# Side-chain replacements in a nanobody directed at holo-[acyl-carrier-protein] synthase

The starting design is a nanobody (VHH) modelled against a largely helical surface of holo-[acyl-carrier-protein] synthase from *Veillonella*. All structures and binding outcomes described here come from computation, not measurement.

Target sequence: MKLGIDIIEIERIQKAIERNNAFIERVYTPTEVSYCKGKGKHQYESFAGLYAAKEAFLKALGTGMRYGSWQEIQIDHDELGAPYITISGVFKNIFEQAGYSDVQVSISHCQNIAMAQVILSK

Starting nanobody: QLQLVESGGGLVQAGGSMRLSCAASGSIVYGWLGWHRQAPGKQRELVAAIDGAGAYYDDSVKGRFTISRDNTKNTVYLQMNSLKVEDTAVYYCARDNEDDPFKEYWGQGTQVTVSS

A model of the two together, with the target as the first chain:
Amino acid sequence: MKLGIDIIEIERIQKAIERNNAFIERVYTPTEVSYCKGKGKHQYESFAGLYAAKEAFLKALGTGMRYGSWQEIQIDHDELGAPYITISGVFKNIFEQAGYSDVQVSISHCQNIAMAQVILSK
Amino acid sequence: QLQLVESGGGLVQAGGSMRLSCAASGSIVYGWLGWHRQAPGKQRELVAAIDGAGAYYDDSVKGRFTISRDNTKNTVYLQMNSLKVEDTAVYYCARDNEDDPFKEYWGQGTQVTVSS
Repeated sequence: MKLGIDIIEIERIQKAIERNNAFIERVYTPTEVSYCKGKGKHQYESFAGLYAAKEAFLKALGTGMRYGSWQEIQIDHDELGAPYITISGVFKNIFEQAGYSDVQVSISHCQNIAMAQVILSK
Repeated sequence: QLQLVESGGGLVQAGGSMRLSCAASGSIVYGWLGWHRQAPGKQRELVAAIDGAGAYYDDSVKGRFTISRDNTKNTVYLQMNSLKVEDTAVYYCARDNEDDPFKEYWGQGTQVTVSS
């Protein structure tokens, strides 16, 4: 079992997104962008939460961003709104080669900060 | 410090084809690489990208453009077929910055002009 945690200032994410579109298109999948923009004035909390979840996943996996891309870590939501992670590409191969079979994520935020925790289990 | 240099742009007639190249100063075996374009008076937009999960294409170019990479030459290509006047733009190559998730490496751009 491996744990990863990340905390990020929502304003930092907002500024990165507002500076140009390259950050959004490089970090988030189209599905994630649609989900976050659907939150209207609360969209940046959601963008920050998804970013924290991706960072927490990479910390739990132990690789950092080496060899893969942000798009390989997609945060989806079930019918009750609970987040889950869909892994693809290089990070999926690393995940499976390490013997992990399950990934769980939790995301929370307050006014200024988003946080995510990820657990990888065999 | 990674450097990216685009080439292959120029003037082409509508319906024609062109291949852009992005030469990197370091390995491109892994990671995310994207082709962006910026038309006059418009925001820069992602056209195509490639990573470990495969290739992505904007709907406006799907079926006409193909992104690929040659790891032995550290070069990413954008094959552009069935070109339209609205494809006229400066095309930029971009890549993940492994040391700073909030920054990208960018090329200087290459002009593509599609005439009717």

Residues are numbered sequentially along each chain, without an antibody scheme. In the nanobody's CDR3, Phe102 lies among target residues Arg12, Ile13, Ala16, Phe23 and Tyr51, while Asp96, Glu104 and the Pro101 backbone engage target Arg26. In CDR1, Trp32 rests on that same arginine and Tyr30 meets target Tyr67. CDR2 reaches target Ser69 and Glu72, and the framework touches target Ala22 and Glu25. Each variant is made from, and compared with, the best design so far.

## 1. p.Gly52Ser

The CDR2 replacement p.Gly52Ser is expected to enhance affinity. Glycine offers only a backbone hydrogen bond to target Glu72. Serine bonds to both Glu72 and the Ser69 backbone of the target and rests against its Gly68. The pose also shifts, pairing binder Asp100 with target Arg12, so the benefit may not be purely local. Ser52 is carried forward.

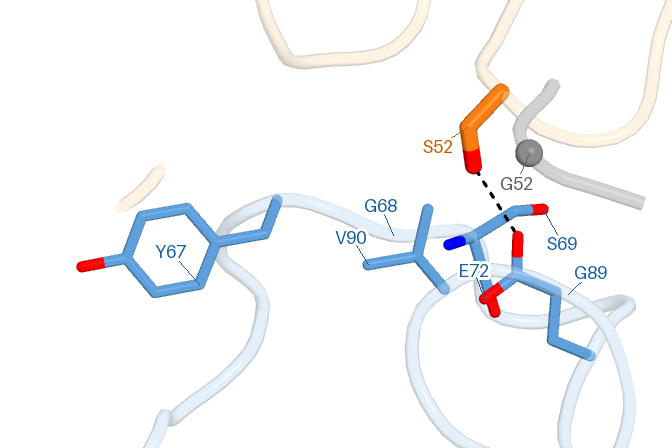
Position 52 in p.Gly52Ser near target Gly68, Ser69 and Glu72, with the old residue gray, the new one orange and the target blue. In every panel, a dashed line is a polar contact in that particular model; the description keeps to bonds found in a majority of the models.

## 2. p.Val29Ser

Predicted affinity is essentially unchanged by p.Val29Ser in CDR1. Neither residue holds a steady contact with the target, and the contacts gained and lost elsewhere have no evident net effect. Val29 stays.

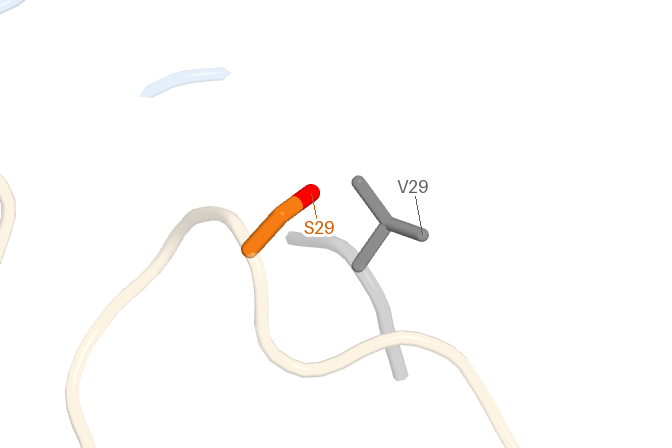
The p.Val29Ser site, with no target residue near enough to be drawn.

## 3. p.Pro101Asp

With p.Pro101Asp in CDR3, the nanobody is predicted to bind far worse. The proline backbone accepts a hydrogen bond from target Arg26, whereas the variant cannot be placed reliably. Proline's rigidity may hold the loop in a shape that presents this bond and the neighbouring Phe102.

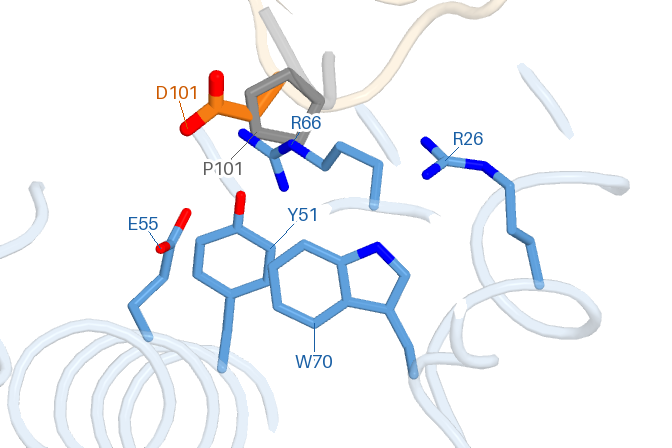
The p.Pro101Asp site with target Arg26, Glu55 and Trp70.

## 4. p.Ala53Asp

The modelled interface deteriorates sharply with p.Ala53Asp in CDR2. Alanine only grazes target Ser69, Gln71 and Glu72, yet its replacement leaves the binding mode uncertain. A larger, negative side chain so near the target's Glu72 is a plausible cause.

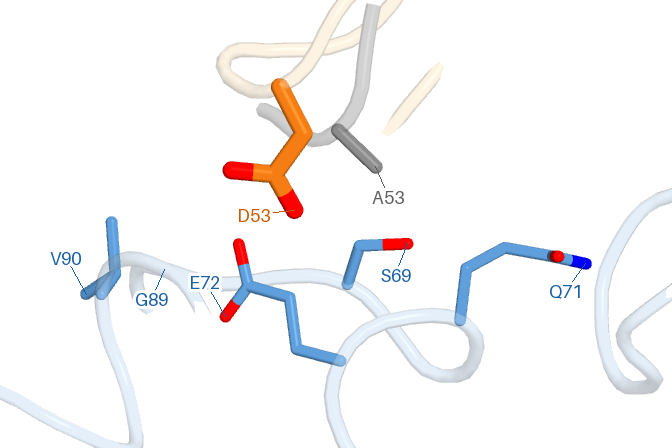
The p.Ala53Asp variant laid onto the earlier pose, beside target Ser69, Gln71 and Glu72.

## 5. p.Tyr30Leu

In CDR1, p.Tyr30Leu is expected to reduce affinity greatly. Tyr30 lies against target Tyr67, and no dependable pose emerges with leucine. Although hydrophobic, leucine probably lacks the reach and flat surface that this aromatic pairing requires.

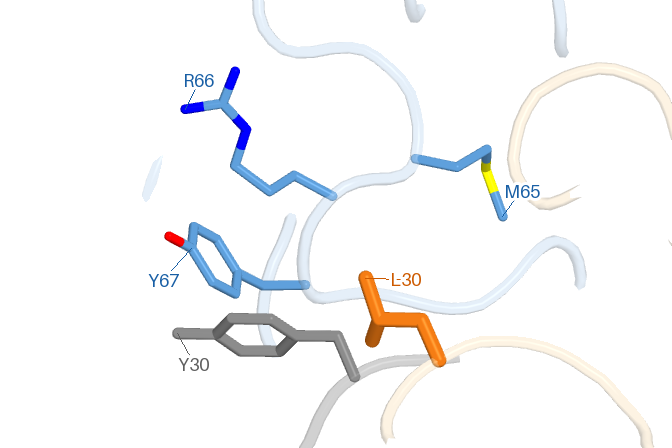
The p.Tyr30Leu site facing target Met65, Arg66 and Tyr67.

## 6. p.Trp32Gln

Predicted affinity is much lower for p.Trp32Gln, also in CDR1. The indole covers target Ala22 and Arg26; with glutamine, the nanobody's placement becomes doubtful. A narrow polar side chain presumably cannot replace so broad a packing surface.

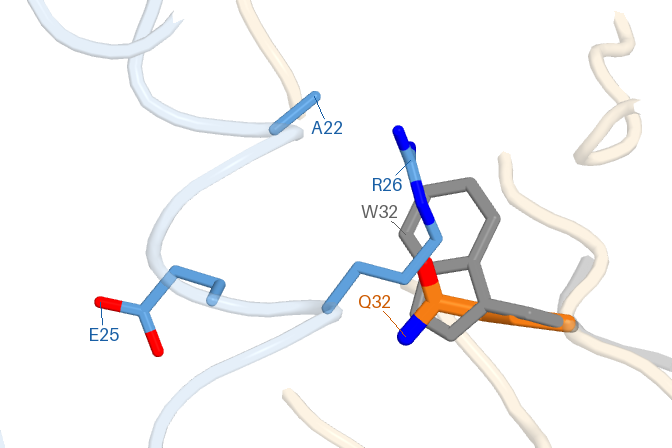
The p.Trp32Gln site with target Ala22, Glu25 and Arg26.

## 7. p.Pro101Phe

The p.Pro101Phe variant is predicted to bind far worse. It yields no trustworthy pose in which to follow the backbone bond to target Arg26. That both an acidic and an aromatic replacement fare badly suggests that proline's compact ring and constrained backbone are what suit this CDR3 position.

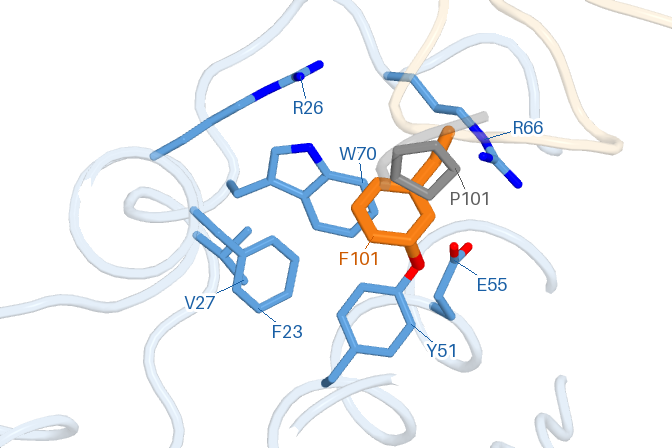
The p.Pro101Phe site among target Phe23, Arg26, Tyr51 and Trp70.

## 8. p.Asp51Tyr

A large fall in predicted affinity follows p.Asp51Tyr in CDR2. Aspartate hydrogen-bonds to target Ser69, while the tyrosine variant has no well-defined position on the target. The ring may be too bulky for a site occupied by a short polar group.

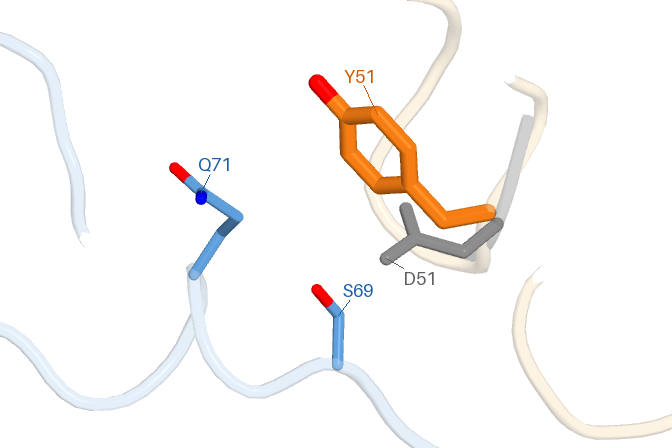
The p.Asp51Tyr variant superposed on the earlier pose, with target Ser69 and Gln71.

## 9. p.Tyr56Arg

The modelled interface improves with p.Tyr56Arg in CDR2. Tyrosine simply leans on target Glu25, whereas arginine forms a salt bridge with it and also lies along target Gln71. Charge complementarity is the likely gain. New hydrogen bonds also link Trp32 to target Glu25, the Leu46 backbone to target Asn21, and the Phe102 backbone to target Arg19. Arg56 joins Ser52 in the best design so far.

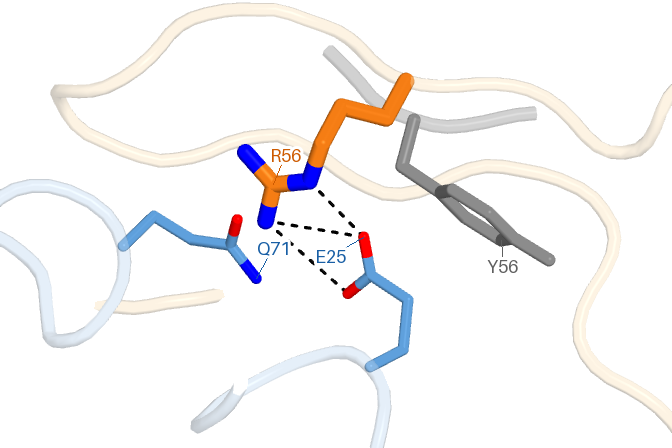
The p.Tyr56Arg site beside target Glu25 and Gln71.

## 10. p.Asp51Asn

The replacement p.Asp51Asn is expected to reduce affinity. Asp51 now sits against target Ser69; asparagine bonds to target Gln71 instead, and binder Ser52 loses its contact with target Gly68. Since size barely changes, the carboxylate's charge or hydrogen-bonding pattern seems to matter.

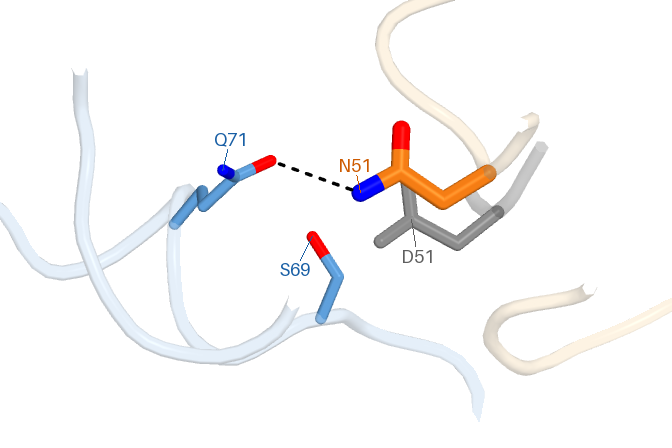
The p.Asp51Asn site with target Ser69 and Gln71.

## 11. p.Phe102Gln

With p.Phe102Gln in CDR3, predicted affinity is far lower. The phenyl ring nestles among target Ile8, Arg12, Ile13, Ala16, Phe23 and Tyr51. Glutamine merely brushes the first two, and the pose shifts, with contacts lost in the framework and CDR2. This largely hydrophobic pocket appears to anchor the nanobody, and an amide fills it poorly.

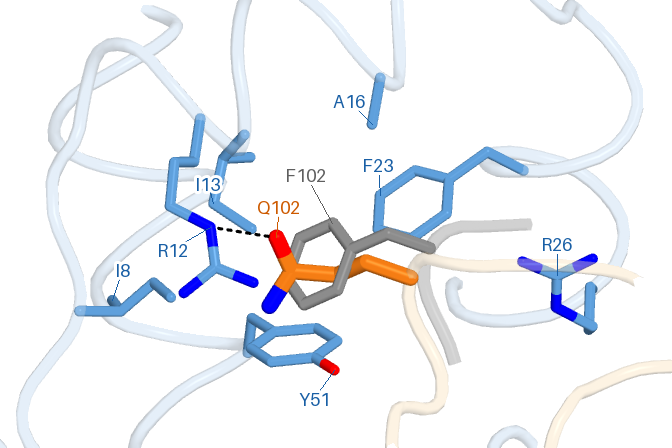
The p.Phe102Gln site among target Ile8, Arg12, Ile13, Phe23 and Tyr51.

## 12. p.Asp51Glu

The nanobody carrying p.Asp51Glu is predicted to bind worse. Glutamate keeps the charge and hydrogen-bonds to target Ser69, but Ser52 parts from target Gly68, and the bonds from Trp32 and Leu46 to the target disappear. Despite new contacts elsewhere, the extra methylene seems to disturb the fit. Aspartate is retained.

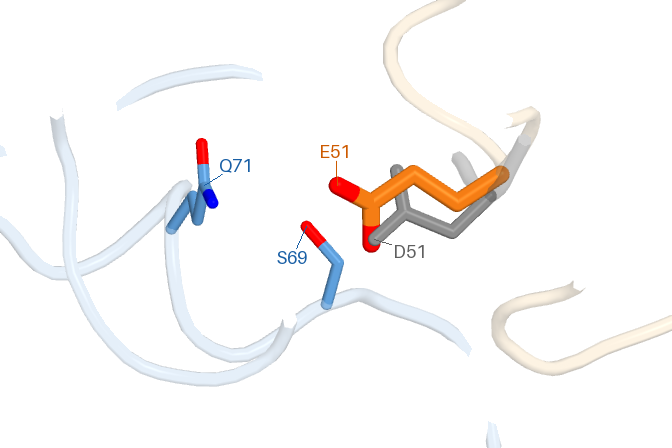
The p.Asp51Glu site next to target Ser69 and Gln71.

## 13. p.Ala49Lys

In CDR2, p.Ala49Lys causes a severe deterioration of the modelled interface. Alanine scarcely reaches target Glu25. Lysine gains a hydrogen bond to target Gln71, but Trp32 loses its hold on target Ala22 and Glu25, and framework His36 also leaves that alanine. The long side chain probably disrupts more than its new bond repays.

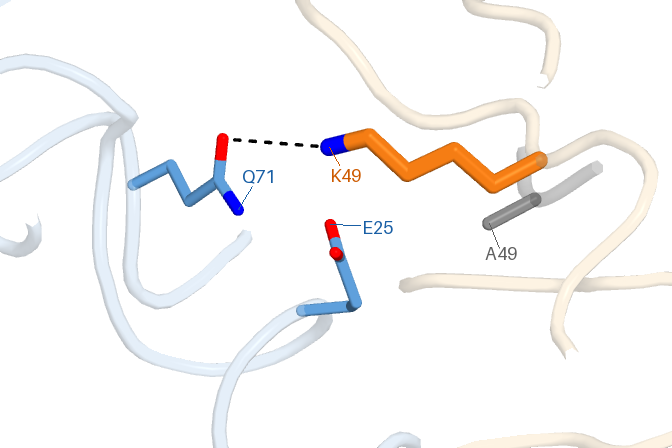
The p.Ala49Lys site with target Glu25 and Gln71.

## 14. p.Phe102Ala

The truncation p.Phe102Ala is expected to reduce affinity drastically. Without the ring that occupies the pocket around target Ile13, Phe23 and Tyr51, no reliable pose is found. Together with the glutamine result, this suggests that the site needs nonpolar bulk, which a methyl group cannot supply.

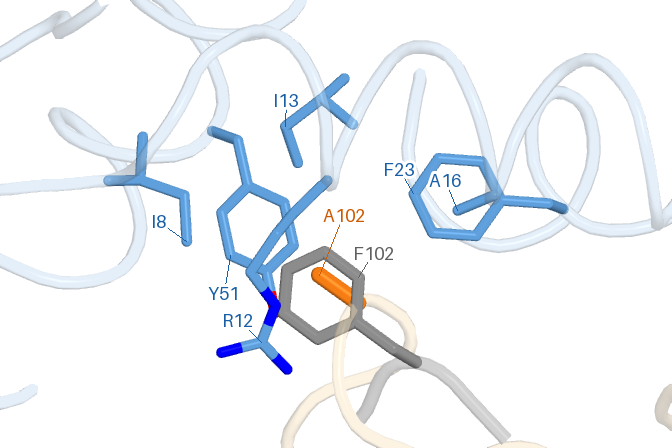
The p.Phe102Ala site among target Ile13, Ala16, Phe23 and Tyr51.

## 15. p.Asp96Lys

Predicted affinity drops steeply with the CDR3 charge reversal p.Asp96Lys. Both residues lie against target Arg26, but lysine brings a like charge to it. Repulsion may explain the accompanying losses: Phe102 no longer touches target Ile8, and framework His36 and Trp106 separate from target Ala22.

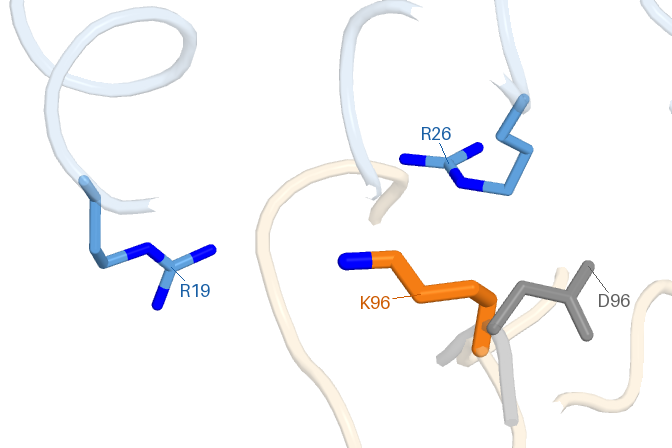
The p.Asp96Lys site with target Arg19 and Arg26.

## 16. p.Glu104Leu

The CDR3 variant p.Glu104Leu is predicted to bind better. Glutamate contacts target Ala22 and forms a salt bridge with target Arg26, whereas leucine only skims both. Packing by binder His36, Asp96 and Trp106 is also lost, so the contacts do not explain the gain. Leu104 is carried forward with Ser52 and Arg56.

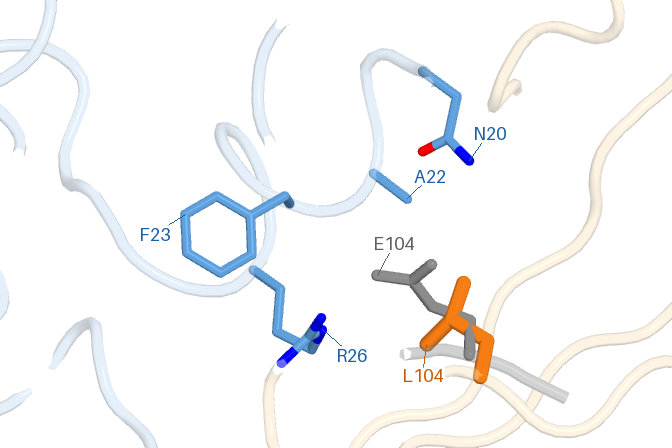
The p.Glu104Leu site near target Ala22, Phe23 and Arg26.

## 17. p.Lys103Glu

With p.Lys103Glu in CDR3, expected affinity stays about level. Lysine has no stable partner on the target, and glutamate acquires a salt bridge with target Arg19. The cost of taking both charges out of water may offset their attraction. Lys103 is kept.

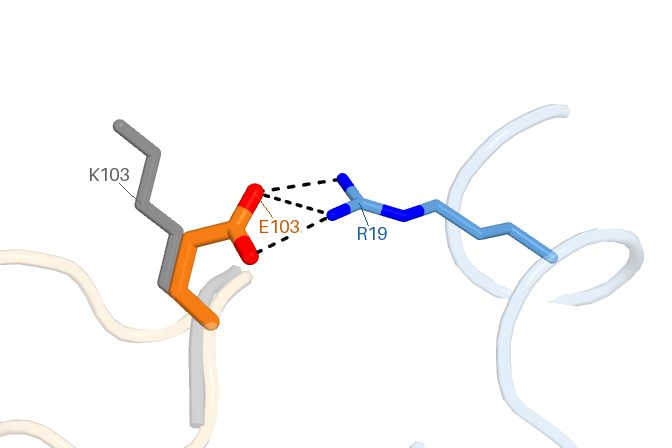
The p.Lys103Glu site beside target Arg19.

## 18. p.Arg56Thr

Predicted affinity is lower with p.Arg56Thr. Arginine spans target Glu25 and Gln71 and pairs with the glutamate's charge, while threonine makes no lasting contact. As in the comparison with tyrosine, a long, positive side chain seems best suited here.

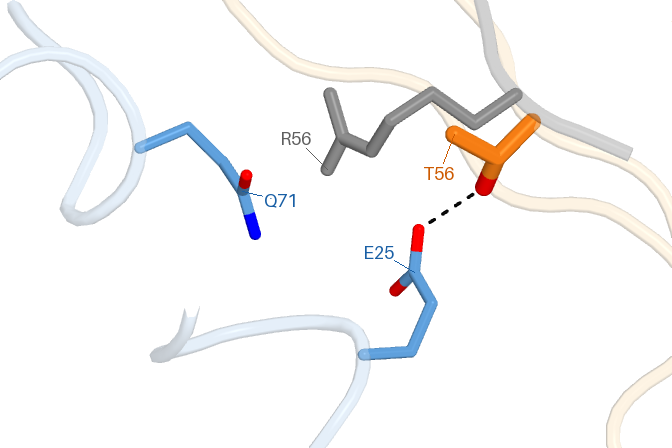
The p.Arg56Thr site with target Glu25 and Gln71.

## 19. p.Trp32Gln

Made again, now alongside Arg56 and Leu104, p.Trp32Gln is expected to reduce affinity greatly. Glutamine still touches target Arg26 but lacks tryptophan's contact with target Ala22 and its hydrogen bond to target Glu25. Binder Ala53 also loses target Gln71. The same outcome in two backgrounds argues that the indole itself is important.

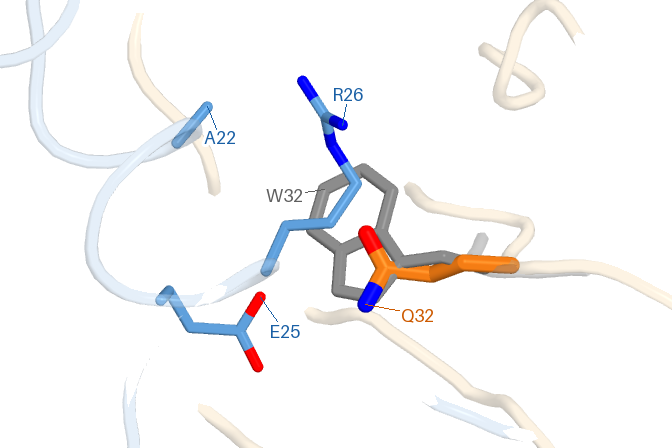
The p.Trp32Gln site in this background, facing target Ala22, Glu25 and Arg26.

## The resulting design and what the target favors

The best design overall is p.Gly52Ser + p.Tyr56Arg + p.Glu104Leu. It is predicted to bind far better than the start, and its interface is modelled with confidence.

Final nanobody: QLQLVESGGGLVQAGGSMRLSCAASGSIVYGWLGWHRQAPGKQRELVAAIDSAGARYDDSVKGRFTISRDNTKNTVYLQMNSLKVEDTAVYYCARDNEDDPFKLYWGQGTQVTVSS

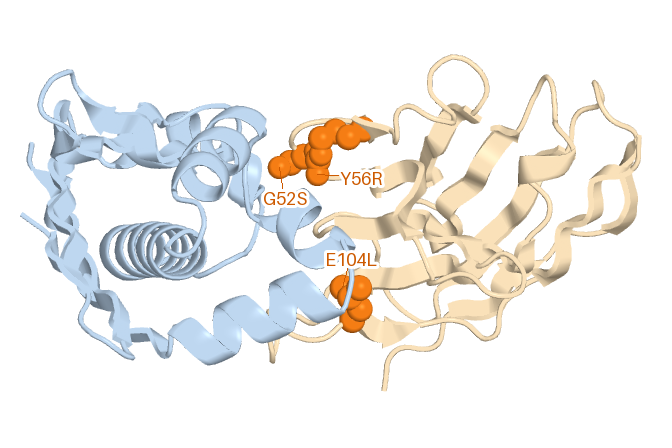
The whole final complex, with the target pale blue, the nanobody pale orange and the side chains that differ from the start as orange spheres.

The predictions favor an interface built on three aromatic binder residues: Phe102 in the pocket around target Ile13, Phe23 and Tyr51; Trp32 across target Ala22, Glu25 and Arg26; and Tyr30 against target Tyr67. They also favor proline at 101, whose backbone bonds to target Arg26.

Around these, the preferred polar residues match their partners in reach as well as chemistry. Aspartate at 51 and serine at 52 suit the target stretch from Gly68 to Glu72, and arginine at 56 complements target Glu25. At 104, leucine is preferred to glutamate for reasons the contacts leave open.

The predictions argue against trading the three aromatic rings for smaller side chains, introducing larger charged residues at Ala49 or Ala53, or placing a positive charge at 96 beside target Arg26. Even conservative replacements of Asp51 lower predicted affinity. A salt bridge alone is an unreliable guide: the modelled interface improves when one is added at 56, is unchanged when one is added at 103, and improves when one is removed at 104.